# Side-chain preferences at an antibody interface with SdhE

The target was the bacterial FAD assembly factor SdhE: MRRYILGAHANIEKDRGLDDRRKRLLYRANHCGMKENDVLLGRFAHARLPELSEGEVDLFENIMNHSDNDLYNWLTGREPTPDFVDSPVLRQIKEFNEKS

The starting binder was an antibody Fv of heavy and light variable domains: VH: EVQLVQSGAEVKKPGSSVKVSCKASGYTFSSYDMSWVRQAPGQGLEWMGEIIFSFGVTYYAQKFQGRVTITADESTSTAYMELSSLRSEDTAVYYCARLNKNRNMYMDYWGQGTLVTVSS VL: NFMLTQPHSVSESPGKTVTISCTRSSGSIGSNQVQWYQQRPGSAPTTVIYRNGERPSGVPDRFSGSIDSSSNSASLTISGLKTEDEADYYCQSPDLEAPSSVFGGGTKLTVL

In silico complex, binder last:
């Protein structure tokens, strides 16, 4: 039904059309098994999920299927990212967190 | 100090609707999300849904899908939960709870609760 | 969809240690973080543990949390029990597929 009440003085961003899949991925990104990964993945998801293409969303979902420890080590550079894991979205996540 | 102050108790008839308000103070309202939880007399806590202000996204428990609407008004720093088609089993205390954004999504501050009694 | 099962009640003497269990019915307890809430009679709940074992500011260190993958459960442990600890305790964990938040049925702690 209604998601927001937009008042005359409201400065809330309009609904950006998050579909059910992106809503689930946003939820997953904010409920990681490690608090560090909530920051690394959750902040990226809040900022970028609405703008990602469907192919990029596929890549993001695949990234989140890896273990929390592996993701932490790859995203922070403690271990090199394997070639089979590397992707445009993984690089975007790394770049997003480097600017922080 | 963070405070969540809810609207007063309500007595409702079956088939009607109730809208509970939750006015926030002591923090930047749009920087935190809000969850709604209810508790029937003598029973446990039951999650109803939540709103993510930055995206205008709501999540609802399947049990309440189609009957519950969660909204917010940033200009008054107030969140709302509306439950329609009320039944006697909807008699409960309804809580709003702020979701902690910076560490993880847990409920760090709770409102005082609003008793909604559904009786004919 | 999963359920979180807690014992209905537990009791223990002041100064002793009590453990309240929270068993997940399907999927791994380790897949999602577990929170614990305390609710004294007539009051709103407050958080005593989040992310399995973290304490919010102001919660005494005699409250601790853990998970155990072999029994697929989480535990809230309260050492040095005080009469003020007498309350209902709820575990909670997210269901990432729903998505939704799942509460356990609650445990009444009596301090005798």
């Amino acid at each position: 039904m209604r998601r927001y009440i937009l008042g005359a003085h409201a400065n809330i961003e309009k609904d950006r059309g998050l579909d059910d899949r992106r809503k689930r991925l946003l939820y997953r990104a904010n409920h990681c098994g490690m608090k560090e990964n909530d920051v690394l993945l959750g902040r990226f998801a809040h900022a970028r999920l609405p703008e990602l293409s469907e192919g990029e969303v596929d890549l993001f979902e695949n990234i989140m299927n890896h273990s929390d420890n592996d993701l932490y080590n790859w995203l922070t550079g403690r271990e090199p990212t394997p070639d089979f894991v590397d992707s445009p979205v993984l690089r975007q996540i790394k770049e997003f967190n480097e600017k922080s | 100090e963070v405070q969540l102050v809810q609207s007063g108790a309500e007595v409702k008839k079956p088939g009607s609707s109730v809208k509970v308000s939750c006015k926030a103070s002591g923090y930047t309202f749009s920087s935190y999300d809000m969850s709604w939880v209810r508790q029937a007399p003598g029973q446990g806590l039951e999650w109803m849904g939540e709103i993510i202000f930055s995206f205008g996204v709501t999540y609802y428990a399947q049990k309440f899908q189609g009957r519950v609407t969660i909204t917010a008004d940033e200009s008054t720093s107030t969140a709302y939960m509306e439950l329609s088609s009320l039944r006697s089993e909807d008699t409960a205390v309804y809580y709003c709870a702020r979701l902690n954004k910076n560490r993880n999504m847990y409920m760090d501050y709770w409102g005082q609760g609003t008793l909604v009694t559904v009786s004919s | 969809n999963f359920m979180l099962t807690q014992p209905h009640s537990v009791s223990e003497s002041p100064g002793k240690t009590v453990t309240i269990s929270c068993t997940r019915s399907s999927g791994s307890i380790g897949s999602n973080q577990v929170q614990w809430y305390q609710q004294r009679p007539g009051s709103a709940p407050t958080t005593v543990i989040y992310r399995n074992g973290e304490r919010p500011s102001g919660v005494p260190d005699r409250f601790s949390g853990s998970i155990d993958s072999s029994s697929n459960s989480a535990s809230l442990t309260i050492s040095g029990l005080k009469t003020e600890d007498e309350a209902d305790y709820y575990c909670q964990s997210p269901d990432l597929e729903a998505p939704s938040s799942v509460f356990g049925g609650g445990t009444k702690l009596t301090v005798l």

Residues are numbered sequentially along each chain, not by an antibody scheme. Heavy CDR-H2 lay against target Leu18, Lys23, Leu26, Tyr27, His46 and Pro50, and CDR-H3 reached target His31. Light CDR-L3 covered target Tyr27, Arg28 and His31, while CDR-L1 and CDR-L2 met the stretch from Cys32 to Asp38.

All structures and binding effects were computed rather than measured. Each variant was compared with its parent, the best design up to that point.

## CDR-H2 and the surrounding loops

Binding after heavy I51L + light E54L + light D95I was predicted to be weaker. Light Glu54 had formed a salt bridge with target Lys35, whereas light Asp95 only grazed Tyr27 and heavy Ile51 had no stable contact. Leucine cannot keep that bridge, a possible cause, but the variant could not be placed reliably on the target.

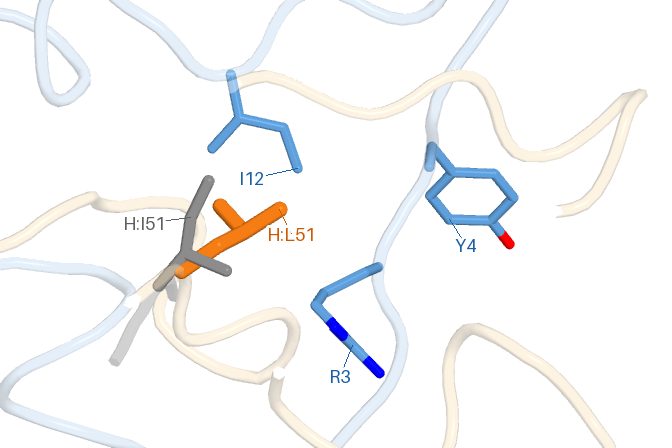
Heavy I51L, with the old side chain gray, the new one orange, and target Arg3, Tyr4 and Ile12 blue. Throughout, dashed lines are the polar contacts of just the one model drawn; the text goes by what most predictions agree on, which may be fewer bonds.

Versus the parent, heavy S54Y + heavy G56I + heavy Y59I + light L96E was modelled as a far weaker binder. Heavy Tyr59 had packed against target Lys23 and Tyr27 and hydrogen-bonded to the Lys23 backbone, while light Leu96 covered Tyr27, Arg28 and His31. No dependable pose emerged. Losing the tyrosine and charging a nonpolar contact were both plausible costs.

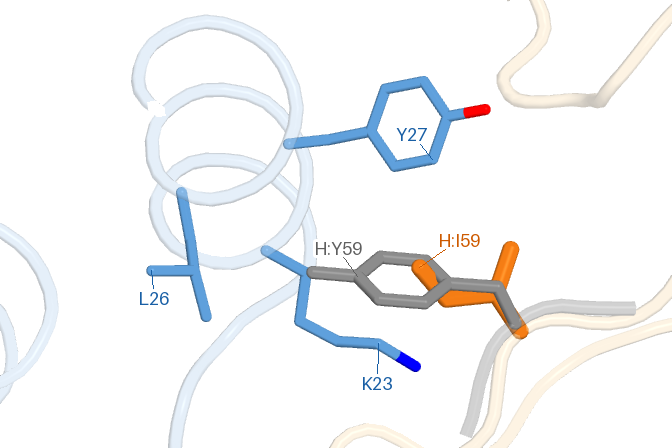
Heavy Y59I, overlaid on the parent pose, with target Lys23, Leu26 and Tyr27.

Introducing heavy F55L improved the predicted grip on the target, and this variant became the parent. Phenylalanine had contacted target Leu18, Leu26, His46 and Pro50; leucine, in a shifted pose, retained only His46. The contacts alone did not explain the gain, although a smaller hydrophobic residue may have let the Fv settle better.

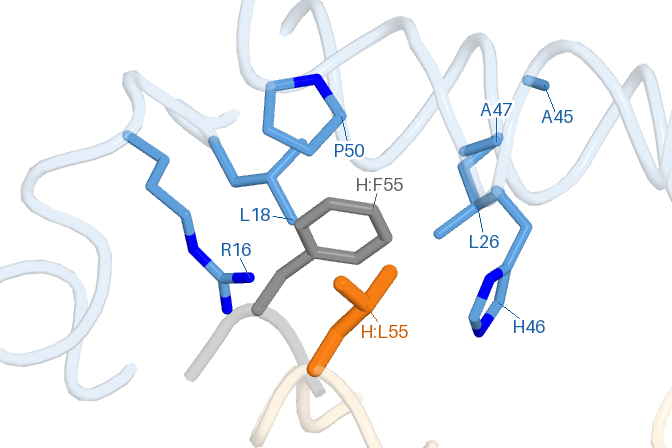
Heavy F55L with target Leu18, Leu26, His46 and Pro50.

For heavy Y59R + heavy R103D + light E97R, the computed verdict was a severely impaired binder, without a credible pose. The mutations removed a like-charge pairing of heavy Arg103 with target Arg43, but also replaced heavy Tyr59 and light Glu97, which had a backbone hydrogen bond to target Arg24. Any electrostatic relief was apparently outweighed.

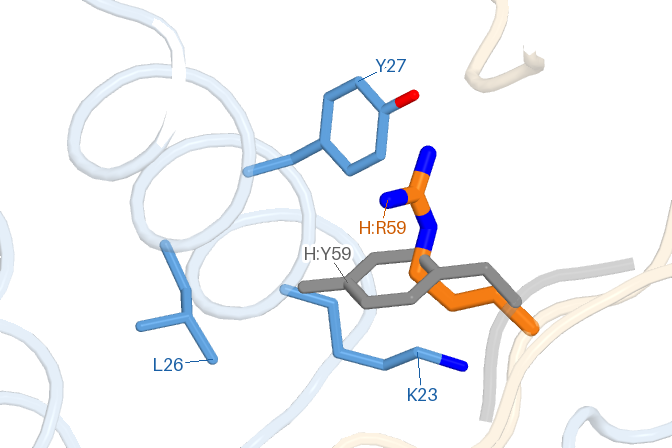
Heavy Y59R, overlaid on the parent pose, with target Lys23, Leu26 and Tyr27.

The mutations heavy G56S + heavy R103S + light S100D greatly compromised predicted affinity and left the binding mode unresolved. Heavy Gly56 had brushed target Lys14, heavy Arg103 had rested against Arg43, and light Ser100 had made a backbone hydrogen bond to Tyr27. A new carboxylate might have disturbed the loop presenting that backbone.

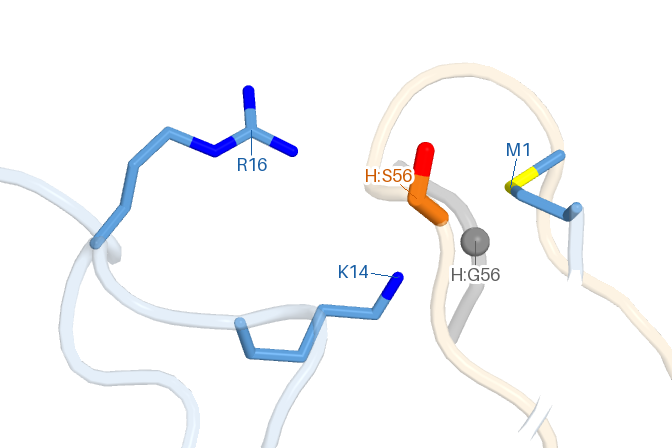
Heavy G56S, overlaid on the parent pose, with target Met1, Lys14 and Arg16.

The expected affinity of heavy I51P + heavy G56L + heavy Y59H + light E97D sank far below the parent's, again without a trustworthy pose. Histidine lacks the reach of the tyrosine hydroxyl toward target Lys23, and proline or the loss of glycine could have distorted CDR-H2.

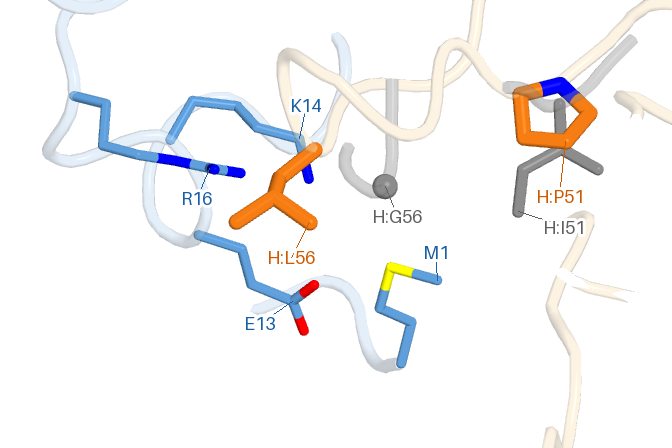
Heavy G56L and I51P, overlaid on the parent pose, with target Glu13, Lys14 and Arg16.

Predicted binding after heavy G56S alone was about the same, so the parent was retained. The pose shifted and the marginal contact with target Lys14 disappeared. The earlier loss involving this mutation therefore probably arose from heavy R103S, light S100D or the combination.

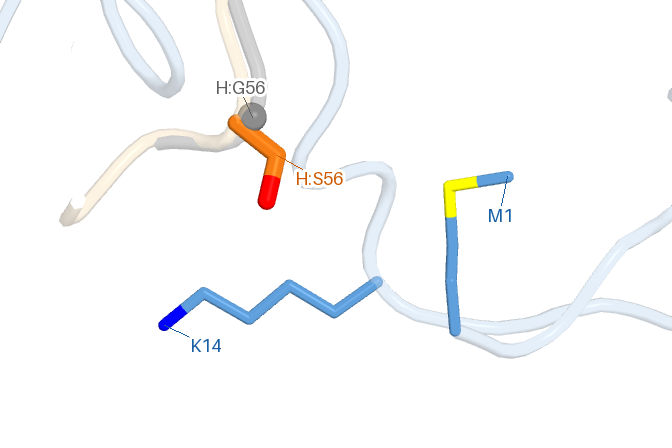
Heavy G56S with target Met1 and Lys14.

## The target surface from Lys23 to Arg43

Versus the parent, heavy R103E + light R51W + light P94V was predicted to be the stronger binder and was carried forward. Heavy Glu103 ended the like-charge pairing with target Arg43 and lightly touched Lys35 and Asp38. Light Trp51 packed against target Met34 and Lys35, giving up arginine's salt bridge to Asp38 and hydrogen bonds to the Cys32 and Met34 backbones. Light Val94 preserved the packing against Tyr27 and His31.

As the pose shifted, light Glu54 gained a salt bridge to target Lys35 and light Ser101 a backbone hydrogen bond to Tyr27, while light Gln33 released Gly33 and light Leu96 left His31. Reducing positive charge beside a basic surface may have helped, but no mutation was isolated.

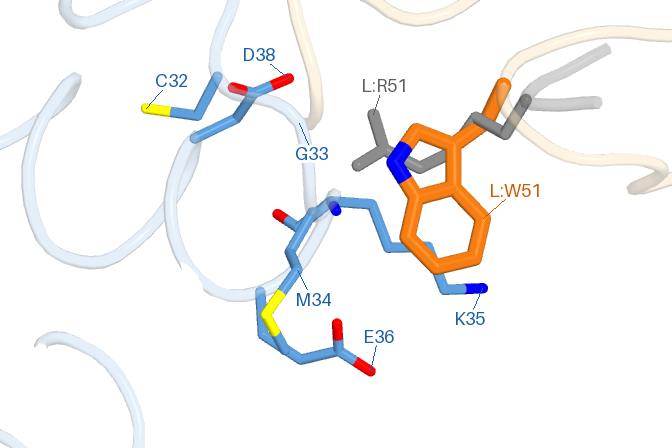
Light R51W with target Cys32, Met34, Lys35 and Asp38.

Grafting heavy G56T + V57R + Y59L + N102T onto this parent greatly loosened its modelled grip, and no reliable complex resulted. Besides removing the tyrosine, it replaced heavy Val57, which had packed against target Leu18 and Lys23. A long cationic side chain would probably fit poorly there.

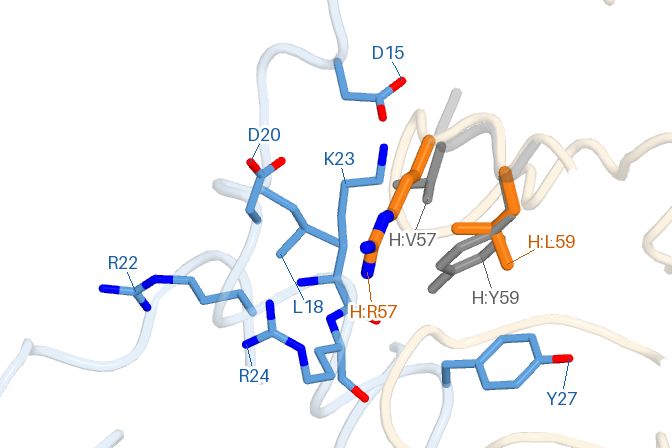
Heavy Y59L and V57R, overlaid on the parent pose, with target Leu18, Lys23 and Tyr27.

Heavy Y59R alone was judged computationally a severely impaired binder, with no convincing pose. This isolated position 59: the flat ring against target Lys23 and Tyr27, with its hydroxyl bonded to the Lys23 backbone, appeared to be an anchor that arginine could not replace. Losing it could also explain the other variants mutated there.

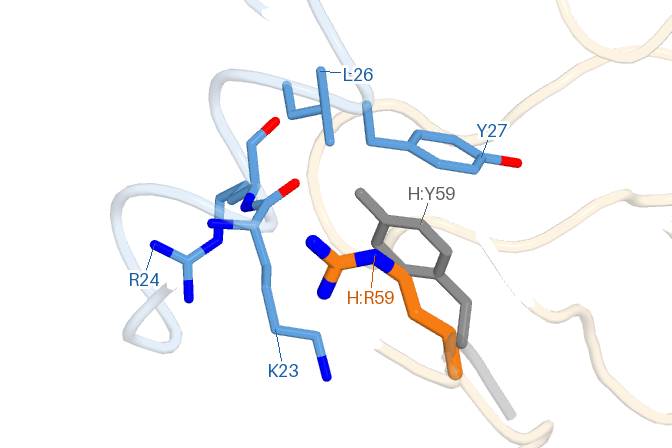
Heavy Y59R, overlaid on the parent pose, with target Lys23, Arg24 and Tyr27.

The mutations heavy F53P + heavy N104G + light Q33N + light L96I boosted predicted affinity and defined the next parent. Their own contacts changed little. Heavy Pro53 now skimmed target Arg16 and heavy Gly104 skimmed Lys35, Asp38 and Val39; light Asn33 made no lasting contact, and light Ile96 stayed against Tyr27 and Arg28.

Elsewhere in the shifted pose, heavy Ile52 packed against target Leu26, heavy Asn102 hydrogen-bonded to Arg43, and the heavy Met105 backbone bonded to Asp38, although light Ser101 lost its bond to Tyr27. Proline restricts a backbone and glycine frees it, so reshaped loops may have positioned these neighbours better.

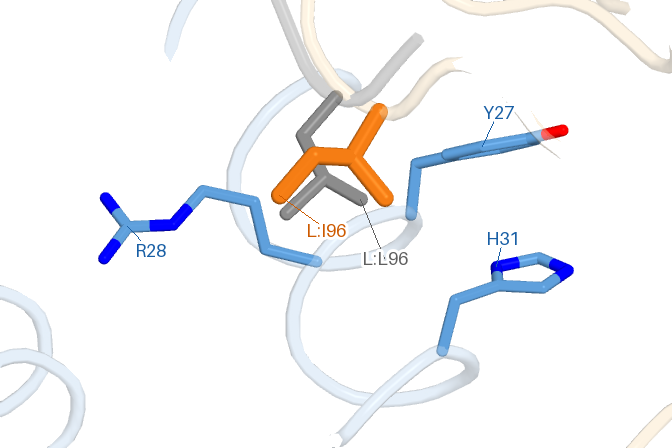
Light L96I with target Tyr27, Arg28 and His31.

## The flanks at target His46 and Lys35

The computed affinity of heavy L55N + light N32S + light W51S + light S100Y fell far below the parent's. Heavy Asn55 left target His46, light Ser51 kept only a trace of tryptophan's packing across Gly33, Met34 and Lys35, and light Tyr100 lost the backbone bond to Tyr27. Light Ile96 also withdrew from Tyr27. New contacts by light Asn33 and Glu54 apparently could not offset these losses.

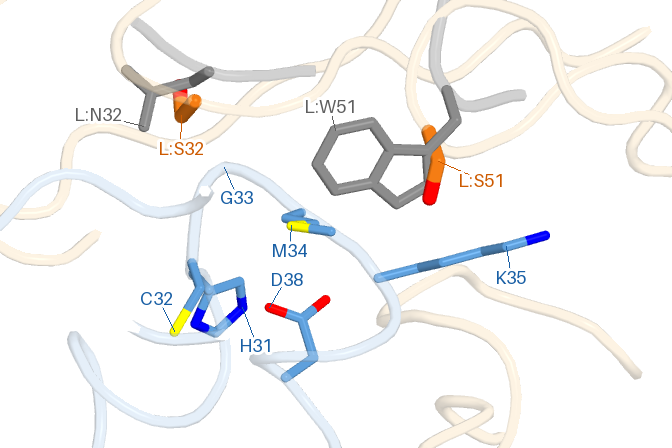
Light W51S and N32S with target His31, Gly33, Met34 and Lys35.

Binding after heavy L55V + heavy Y59Q + light S100K was predicted to be much weaker, and the pose was indeterminate. The replaced residues had engaged target His46, Lys23 and Tyr27. Loss of the tyrosine may have sufficed, so little could be inferred about valine or lysine.

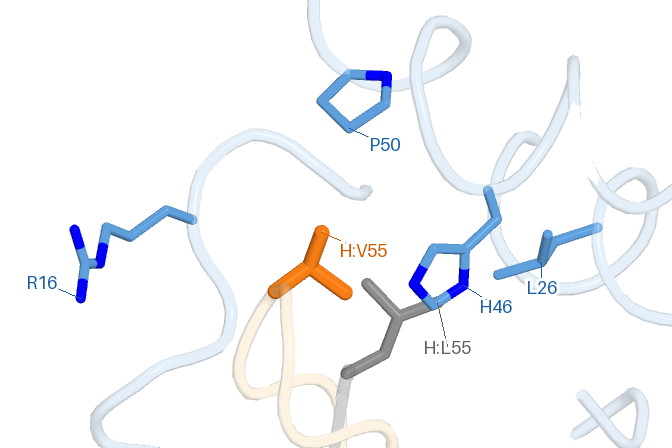
Heavy L55V with target Leu26, His46 and Pro50.

Against the parent, heavy S54Q + heavy T58Q + light W51F was the weaker binder in the model. The glutamines preserved the hydrogen bonds to target His46 and Lys23, and heavy Gln54 added packing, but light Phe51 covered only Lys35. Light Ser31 and Asn32 gained bonds to the target backbone, while heavy Asn102 now bonded to Arg43 through its own backbone. These mixed changes identified no clear cause.

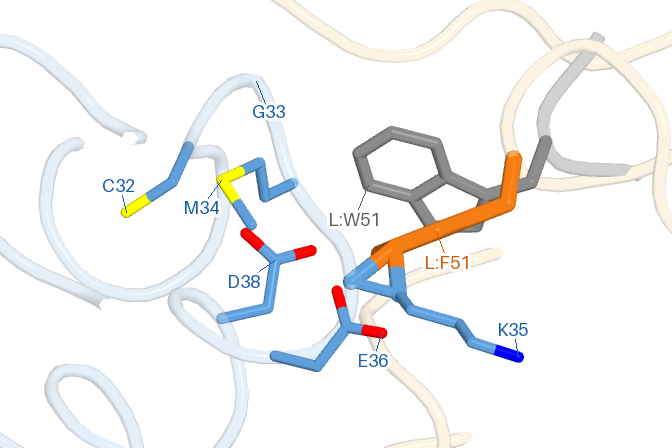
Light W51F with target Gly33, Met34 and Lys35.

Adding heavy E50V + heavy L55I + light S31D to the parent sharply loosened its predicted grip. Heavy Ile55 merely grazed target Lys14, Leu26 and His46, the other mutated positions lost faint contacts, and heavy Met105 lost its bond to Asp38. Branching near the backbone may suit position 55 poorly, though the accompanying charge changes could also have mattered.

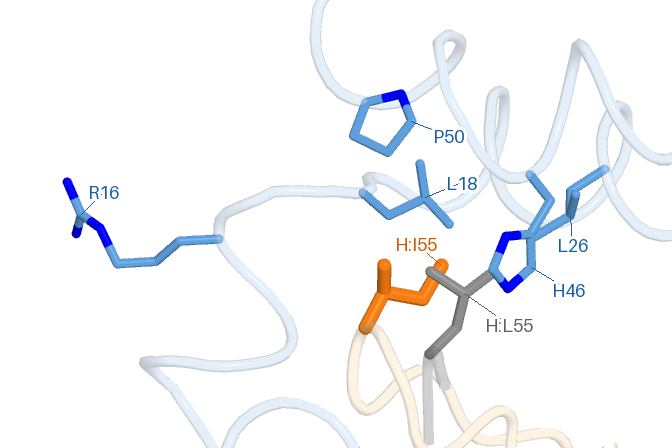
Heavy L55I with target Leu18, Leu26, His46 and Pro50.

For light W51R, the computed verdict was a roughly equivalent binder, and the parent was kept. Arginine still packed against target Lys35, despite their like charges, but not against Gly33 or Met34. Heavy Glu103 replaced light Glu54 as the salt-bridge partner of Lys35, light Asn33 bonded to the Gly33 backbone, and heavy Met105 released Asp38. These exchanges seemed to balance, cautioning against crediting tryptophan alone for the earlier gain.

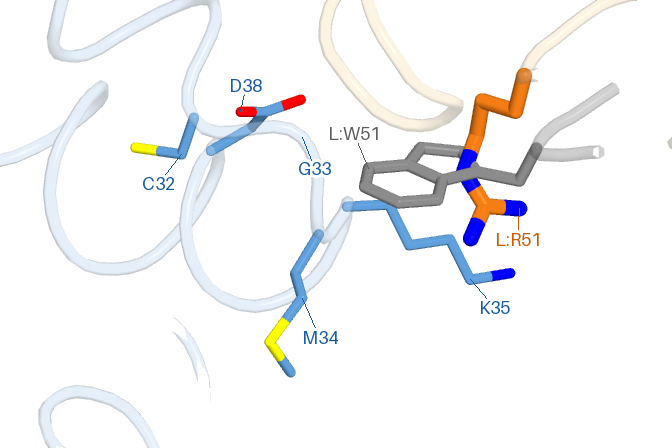
Light W51R with target Gly33, Met34, Lys35 and Asp38.

## The interface as a whole

The best design carried heavy F53P + F55L + R103E + N104G and light Q33N + R51W + P94V + L96I. It had a confidently modelled interface and was predicted to bind far better than the start.

Its sequence was: VH: EVQLVQSGAEVKKPGSSVKVSCKASGYTFSSYDMSWVRQAPGQGLEWMGEIIPSLGVTYYAQKFQGRVTITADESTSTAYMELSSLRSEDTAVYYCARLNKNEGMYMDYWGQGTLVTVSS VL: NFMLTQPHSVSESPGKTVTISCTRSSGSIGSNNVQWYQQRPGSAPTTVIYWNGERPSGVPDRFSGSIDSSSNSASLTISGLKTEDEADYYCQSVDIEAPSSVFGGGTKLTVL

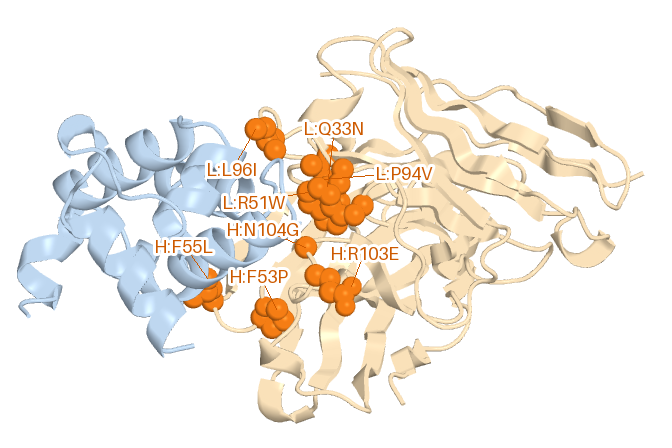
The final complex, with SdhE pale blue, the Fv pale orange and side chains differing from the start as orange spheres.

The predictions most clearly favoured tyrosine at heavy 59, offering a ring and a hydroxyl at target Lys23 and Tyr27. Around it, the preferred design placed aliphatic residues: heavy Ile52 against Leu26, heavy Val57 against Leu18 and Lys23, and light Val94, Ile96 and Pro99 around Tyr27. At heavy 55, facing target His46, leucine was favoured over phenylalanine. At light 51, a large side chain, either tryptophan or arginine, suited target Lys35, with a nearby binder glutamate supplying a salt bridge. Hydrogen bonds from heavy Ser54 and Asn102, and from the backbones of heavy Thr58, heavy Met105 and light Ser100, completed the interface.

Above all, the predictions argued against replacing heavy Tyr59. More tentatively, because these changes were seen only in combinations, they disfavoured polar or β-branched residues at heavy 55, smaller residues at light 51, bulky or charged residues at light 100, and positive charge facing target Arg43.